Editing an antibody against a DUF7674 protein

The target is the DUF7674 domain-containing protein from Bacteria candidate phyla: MADDDAMTPEELLGRLVRLFPDFAEYWNGPDNDERDSDGSFTLHGAFGEFSAYFCERYEELPAERVQALAWLLSECMADPDSDLDDAAASGFLENVAAERFHGDFERYLIGRPLEFYAQWGEGQGL

The starting antibody Fv, with heavy (H:) and light (L:) chains each numbered sequentially: VH: EVQLVESGGGLVQPGGSLRLSCAASGFTISDAWMHWVRQAPGKGLEWVASIVLVYNLIYYADSVKGRFTISADTSKNTAYLQMNSLRAEDTAVYYCARERESEDYPEGLDYWGQGTLVTVSS VL: DIQMTQSPSSLSASVGDRVTITCRASQSINIFLAWYQQKPGKAPKLLIYSADNLESGVPSRFSGSRSGTDFTLTISSLQPEDFATYYCQQDLKFPFTFGQGTKVEIK

A model of the two together, with the target as the first chain:
């Protein structure tokens, strides 16, 4: 682990918007309350807002970008004791796991993201 | 037509400061990602800093973090790079470049200025 | 940081030749790779974005492709105006990083 490789909330947001440029509507929209009055936000806030975007837009998203997101999740969850892991798991994967596309998205995931995501989807039937 | 015009380069001693300007026309900088890229004489390209006005975000290369400050003045449609504590290794042509916001995917750095030379020498 | 390694560093070719330049990313960058052309004394010019999309106004003899982390710029029939230095760049994540460049010279 190198401290200079730790992903900040700003770096996470940059990664997400580069993969999904139209996420800007959600992030800058009136319903985004994950930003504080000074414009600051957290890893959980970024993933949380992104999860709303992802759930709404999934069927329109290019497979290449969804695959890149899956790899980003693997990067984020490399250290299971980190704040970044917790944000990816509880801020994103948990929110997405109950959606109708659960099984389709699951096929992009490997390793710890898959292990976490699959547990939330077991017994849902869909 | 889209144009970017850099200015503010020159000769400065180590430890000195310069402020570069990137005047944009033909588009509104608040609709774009603005970048600074430098090229040392005879060398390749190195990304320096970005300002992403749509998201109110700023990024810096590690080599300039704490010394350089990127900013923008939307009323003048101009981006800036304030360079402090300059070192010999900062000697380069500095380009500003635009990345147009896309609904689908990044479209690369599609417009570049002509560049402005910064020379840091005793 | 993502290292971009170009090869070759330089090549000599004749007008009409097929030219291939490769760029390897040190980790996965999906399709987030751009190619630039730079002539002496000039700013870089975007040729290809997102690995294989031709920028408007760029001749169709230029094309891009990828295989995993290996990316290729191809010039199908080299023209006199194509003698320049070519750079790849990953634009997936900050810091953006460029390859060291490939100089294409007239034989």
């Amino acid at each position: 682990m190198a401290d200079d490789d730790a992903m900040t909330p700003e770096e996470l947001l940059g990664r997400l918007v580069r993969l999904f440029p139209d996420f800007a509507e959600y992030w800058n929209g009136p319903d985004n309350d994950e930003r504080d009055s000074d414009g600051s936000f957290t890893l959980h806030g970024a993933f949380g807002e992104f999860s709303a975007y992802f759930c709404e837009r999934y069927e329109e998203l290019p497979a290449e970008r969804v695959q890149a997101l899956a790899w980003l999740l693997s990067e984020c969850m490399a250290d299971p004791d980190s704040d970044l892991d917790d944000a990816a798991a509880s801020g994103f994967l948990e929110n997405v796991a109950a959606e109708r596309f659960h099984g389709d998205f699951e096929r992009y995931l490997i390793g710890r993201p898959l292990e976490f995501y699959a547990q939330w989807g077991e017994g849902q039937g869909l | 037509e889209v144009q970017l015009v850099e200015s503010g380069g020159g000769l400065v001693q180590p430890g000195g400061s310069l402020r570069l300007s990137c005047a944009a026309s033909g588009f509104t900088i608040s609709d774009a990602w603005m970048h600074w890229v430098r090229q040392a004489p005879g060398k390749g390209l190195e990304w320096v800093a970005s300002i992403v006005l749509v998201y109110n975000l700023i990024y810096y290369a590690d080599s300039v973090k704490g010394r350089f400050t990127i900013s923008a003045d939307t009323s003048k449609n101009t981006a800036y790079l304030q360079m402090n504590s300059l070192r010999a290794e900062d000697t380069a042509v500095y380009y500003c470049a635009r990345e147009r916001e896309s609904e689908d995917y990044p479209e690369g750095l599609d417009y570049w200025g002509q560049g402005t030379l910064v020379t840091v020498s005793s | 940081d993502i290292q971009m390694t170009q090869s070759p560093s330089s090549l000599s070719a004749s007008v009409g030749d097929r030219v291939t330049i490769t760029c390897r990313a040190s980790q996965s960058i999906n399709i987030f790779l751009a190619w630039y052309q730079q002539k002496p004394g000039k700013a870089p010019k975007l040729l290809i974005y997102s690995a294989d999309n031709l920028e408007s106004g760029v001749p169709s003899r230029f094309s891009g492709s990828r295989s995993g982390t290996d990316f290729t710029l191809t010039i199908s029939s080299l023209q006199p105006e194509d003698f320049a230095t070519y750079y790849c760049q990953q634009d997936l994540k900050f810091p953006f990083t460029f390859g060291q460049g490939t100089k294409v010279e007239i034989k």

All structures and binding outcomes here are computed predictions, and no experiment supports them.

Q: The starting design is our first template. What happens with H:p.Tyr55Arg + H:p.Tyr105Leu, in CDR-H2 and CDR-H3?

A: Predicted binding is greatly reduced. H:Tyr55 lay against target Val17, Ala24 and Trp27 and hydrogen-bonded to the target backbone, while H:Tyr105 rested on target Arg65. Both rings go at once, and the model finds no reliable placement for the variant, so neither edit can be singled out. The template stays.

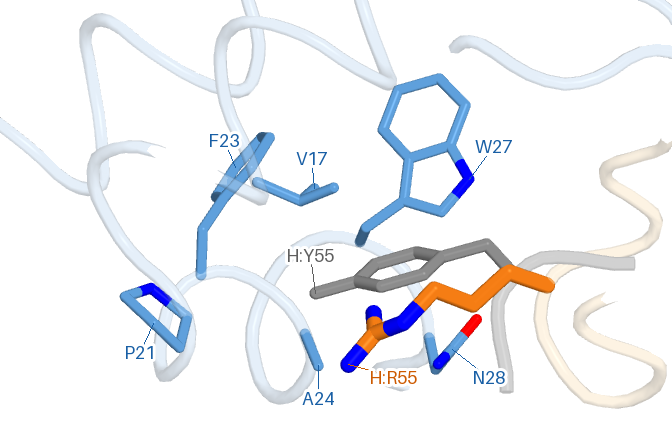
H:p.Tyr55Arg is overlaid on the template's pose, with the old side chain gray, the new one orange, and target residues including Val17, Ala24 and Trp27 blue. Throughout, dashed lines are the polar contacts of just the one model drawn; the text follows the consensus of the predictions, so the two can differ.

Q: What about H:p.Trp33Val + L:p.Phe32Ile, in CDR-H1 and CDR-L1?

A: This is a large predicted loss, and the edits are dropped. H:Trp33 covered target Val17 and Arg18, and L:Phe32 met target Arg18 and Leu19. Smaller, branched side chains may fail to enclose that arginine as flat rings do, but the variant has no dependable pose in which to check.

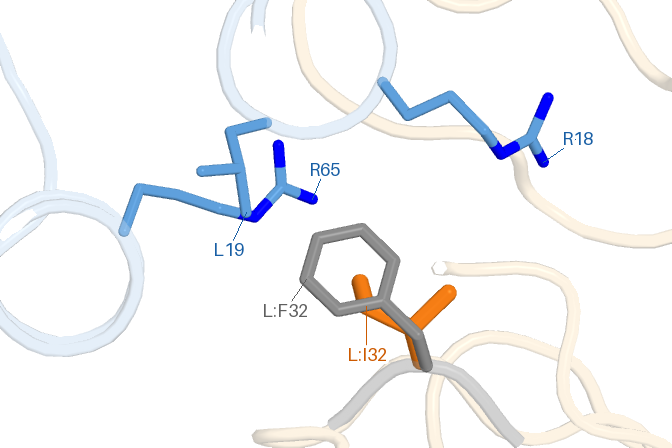
L:p.Phe32Ile is overlaid on the template's pose beside target Arg18, Leu19 and Arg65.

Q: How does H:p.Leu57Phe + L:p.Ile31Thr fare, in CDR-H2 and CDR-L1?

A: By the model, it is more likely to bind, and it becomes the template. H:Leu57 touched target Glu10, Leu13 and Phe41. In a shifted pose, H:Phe57 lies over target Leu13, Gly14 and Val17, a nonpolar helical patch suited to a ring. L:Thr31, like the isoleucine, only grazes target Glu64. Elsewhere, H:Tyr59 gains hydrogen bonds to the target backbone while H:Val54 loses its bond to target Asn28. Neither edit can claim the gain alone.

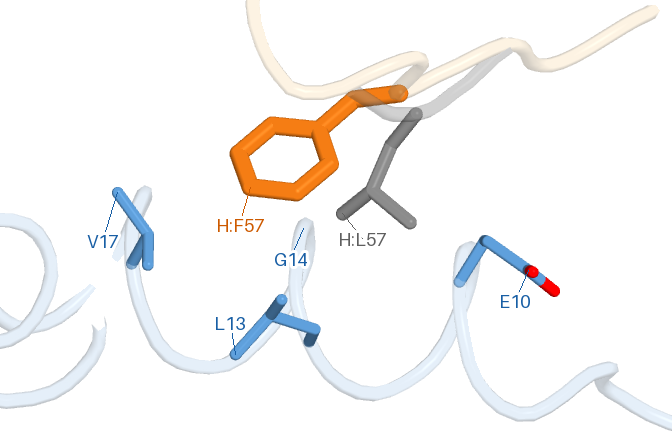
H:p.Leu57Phe appears with target Leu13, Gly14 and Val17, the old binder overlaid on the new pose.

Q: Suppose the same loops carry H:p.Tyr55Phe + L:p.Thr31Ser?

A: The pair is predicted to be very harmful and is discarded. In the template, H:Tyr55 touches target Ala24 and hydrogen-bonds to target Asn28. Phenylalanine gives up that bond and lies against target Leu13, Val17, Ala24 and Trp27, while L:Ser31 remains at the fringe. The lost bond is a doubtful explanation by itself, and the wider nonpolar contact brings no net benefit.

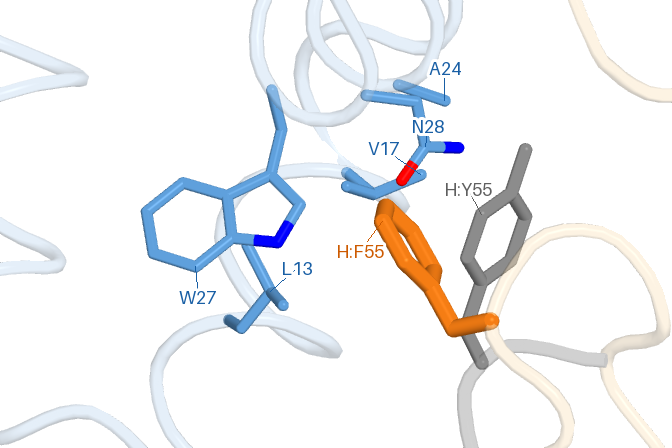
H:p.Tyr55Phe is shown among target Leu13, Val17, Ala24, Trp27 and Asn28.

Q: What does L:p.Asn30Gly do on its own, in CDR-L1?

A: Predicted binding is improved, and the edit joins the template. L:Asn30 pressed against target Glu64 and Trp71, whereas glycine just brushes the tryptophan. Since contact decreases, the benefit may come from relieving crowding against this helix or from glycine's freer backbone.

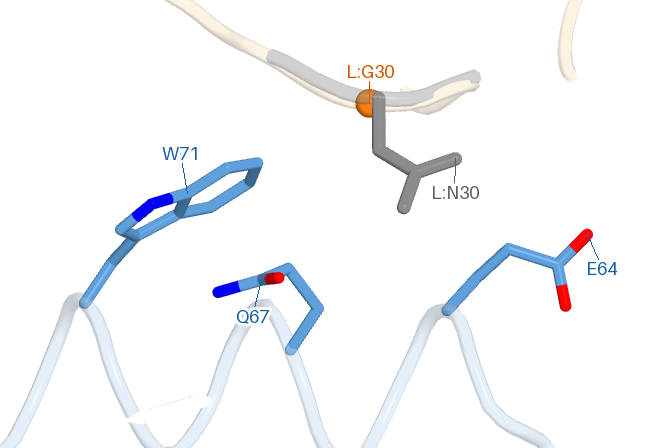
L:p.Asn30Gly is shown with target Glu64, Gln67 and Trp71.

Q: And L:p.Gly30Leu, at the same position?

A: The variant is far less likely to bind, by the model, so glycine stays. Leucine reaches target Glu64, Ala68 and Trp71, but across the interface H:Phe57 loses target Leu13 and Val17. Bulk here plausibly unseats the heavy chain from its nonpolar patch.

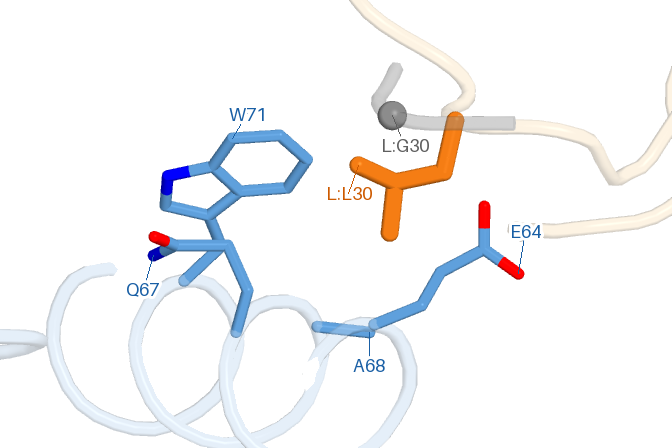
L:p.Gly30Leu appears beside target Glu64, Ala68 and Trp71.

Q: What follows from H:p.Phe57Leu, which restores the original CDR-H2 residue?

A: Predicted binding is essentially unchanged, and the template keeps phenylalanine. Leucine still covers target Gly14 and Val17, though it misses Leu13. H:Trp33 regains target Val17, while H:Tyr59 loses bonds to the target backbone. Either hydrophobic side chain seems adequate, which cautions against crediting the earlier gain to the ring alone.

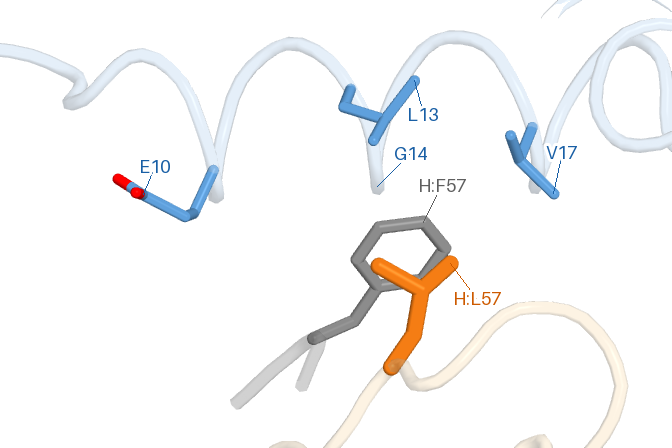
H:p.Phe57Leu is shown with target Glu10, Leu13, Gly14 and Val17.

Q: What would you expect of H:p.Tyr105Val + L:p.Gly30Glu, in CDR-H3 and CDR-L1?

A: It gives a predicted loss and is not kept. H:Tyr105 spanned target Pro21, Pro62 and Arg65, a surface that valine hardly reaches. L:Glu30 meets target Ala68, and the pose moves. Lost ring packing could be responsible, as could added bulk and negative charge near target Glu64.

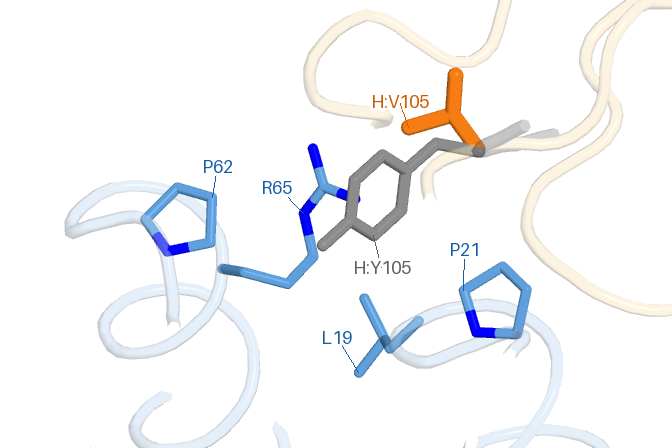
H:p.Tyr105Val appears with target Pro21, Pro62 and Arg65.

Q: How about aspartates in CDR-H2 and CDR-H3, H:p.Phe57Asp + H:p.Tyr105Asp?

A: Predicted binding falls sharply, leaving the template as it is. H:Phe57 covered the patch around target Val17, and H:Tyr105 lay on target Pro21, Pro62 and Arg65. No trustworthy pose emerges for the variant. Short, charged side chains are costly to bury and probably suit these surfaces poorly, even with an arginine nearby.

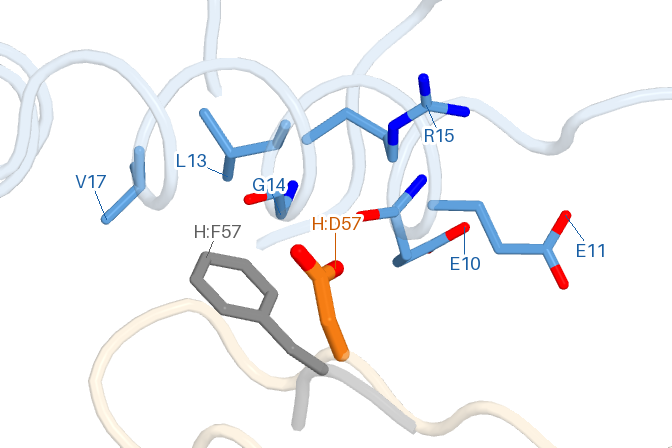
H:p.Phe57Asp is overlaid on the template's pose near target Glu10, Leu13, Gly14 and Val17.

Q: Where does H:p.Phe57Gly + L:p.Phe32Tyr lead, in CDR-H2 and CDR-L1?

A: The combination is predicted to be harmful and is set aside. L:Phe32 contacted target Leu19, Arg65 and Ala68, and in a shifted pose tyrosine adds hydrogen bonds to target Arg65 and the Arg18 backbone. H:Gly57, however, has no stable contact with the target. The new bonds may not repay the hydrophobic packing given up.

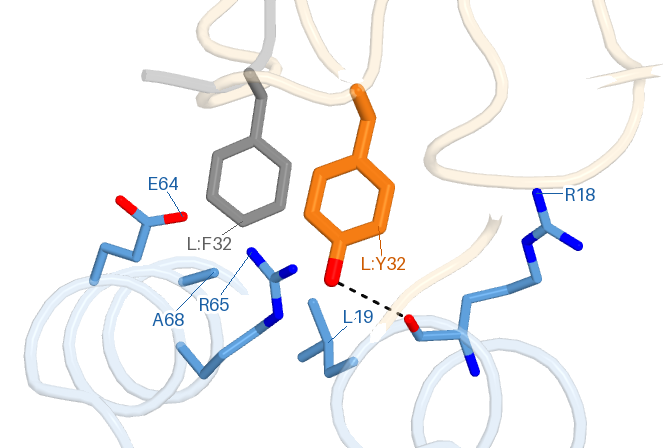
L:p.Phe32Tyr is shown with target Arg18, Leu19, Arg65 and Ala68.

Q: What comes of H:p.Tyr55Gly + H:p.Ile58His, both in CDR-H2?

A: A predicted gain makes this the template. H:Gly55 only skims target Ala24 and Asn28, which tyrosine engaged. H:Ile58 scarcely met target Glu11, and histidine makes no lasting contact. Their neighbours gain, though: H:Trp33 reaches target Val17, H:Val54 target Glu25, and H:Phe57 target Ala24. The loop may settle better as a whole, through either edit or both.

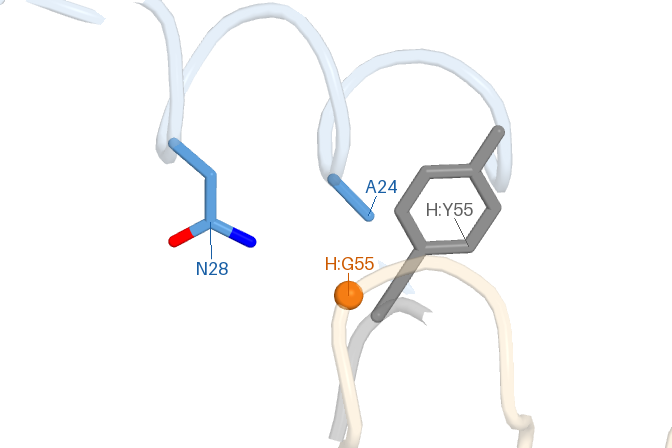
H:p.Tyr55Gly appears with target Ala24 and Asn28, the old binder overlaid on the new pose.

Q: What is the effect of H:p.Tyr59Leu + H:p.Glu99Asp, in CDR-H2 and CDR-H3?

A: Predicted binding is reduced, so the template stands. H:Tyr59 lay on target Gly14 and hydrogen-bonded to its backbone, whereas leucine finds no consistent partner. H:Asp99 preserves the salt bridge to target Arg18. That points toward the missing tyrosine, although the shorter acid may also cost something.

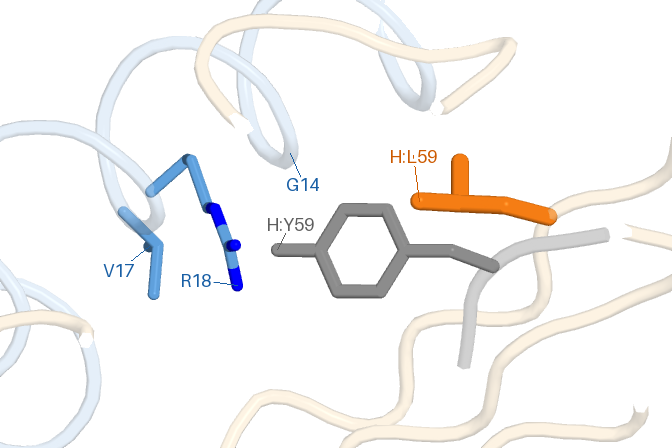
H:p.Tyr59Leu is shown with target Gly14, Val17 and Arg18.

Q: How does L:p.Gly30Leu + L:p.Lys93Leu compare, in CDR-L1 and CDR-L3?

A: The model makes it much less likely to bind, and neither edit is retained. L:Leu30 lies against target Glu64, Gln67 and Trp71, where glycine left room. L:Lys93 sat against the like-charged target Arg15 but formed a salt bridge with target Glu75, so leucine removes a possible repulsion and an attraction together. Because L:p.Gly30Leu alone gave a large predicted loss, the lysine's worth remains uncertain.

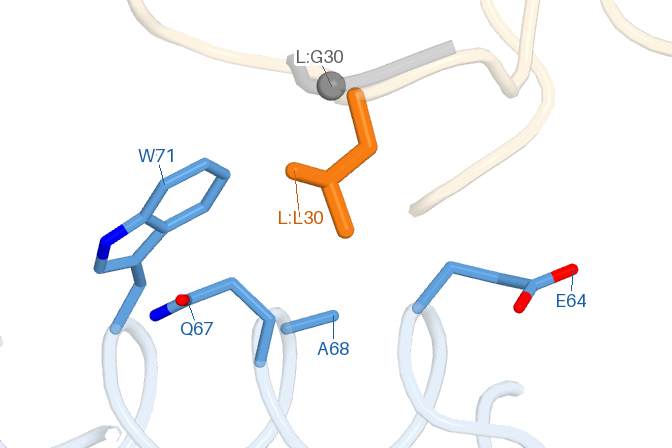
L:p.Gly30Leu appears with target Glu64, Gln67 and Trp71.

Q: What happens with H:p.Phe57Asp + L:p.Ile29His, in CDR-H2 and CDR-L1?

A: The predicted loss is large, and the template stays. H:Phe57 covered target Leu13, Val17 and Ala24. Aspartate instead meets target Glu10 and bonds to the backbone of target Glu11, probably a poor trade that puts an acid among acids. L:His29, like isoleucine, only grazes target Trp71, though it could alter its own loop.

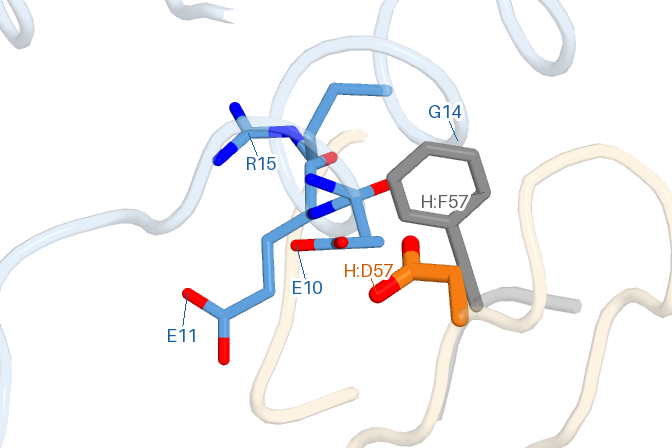
H:p.Phe57Asp appears near target Glu10 and Glu11, the old binder overlaid on the new pose.

The best design carries H:p.Tyr55Gly + H:p.Leu57Phe + H:p.Ile58His + L:p.Asn30Gly + L:p.Ile31Thr, and its predicted binding is greatly improved over the start, with a confidently modelled interface.

Its sequence: VH: EVQLVESGGGLVQPGGSLRLSCAASGFTISDAWMHWVRQAPGKGLEWVASIVLVGNFHYYADSVKGRFTISADTSKNTAYLQMNSLRAEDTAVYYCARERESEDYPEGLDYWGQGTLVTVSS VL: DIQMTQSPSSLSASVGDRVTITCRASQSIGTFLAWYQQKPGKAPKLLIYSADNLESGVPSRFSGSRSGTDFTLTISSLQPEDFATYYCQQDLKFPFTFGQGTKVEIK

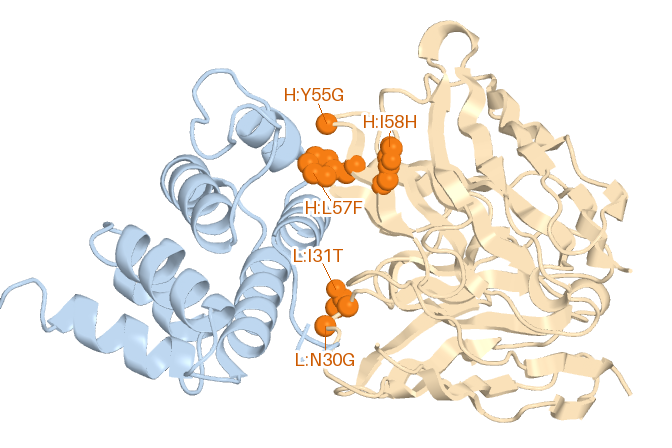
The whole complex shows the target in pale blue and the binder in pale orange, with side chains that differ from the start as orange spheres.

What, then, does this target want? The predictions favor surrounding target Arg18 with the rings of H:Trp33, H:Pro106, L:Phe94 and L:Phe96, with a salt bridge from H:Glu99 and a backbone hydrogen bond from L:Asp91. They favor phenylalanine or leucine at H:57, over the patch around target Val17. On the evidence of paired edits, they also favor keeping H:Tyr59 on target Gly14, H:Tyr105 on target Pro21, Pro62 and Arg65, and L:Phe32 beside that same arginine.

Elsewhere the predictions favor leaving room: glycine at L:30 near target Trp71, and glycine at H:55 when accompanied by H:His58. They argue against bulk at L:30, aspartate at H:57, and replacing the retained aromatic rings with smaller side chains. An added contact is worth judging by what the rest of the interface gives up for it.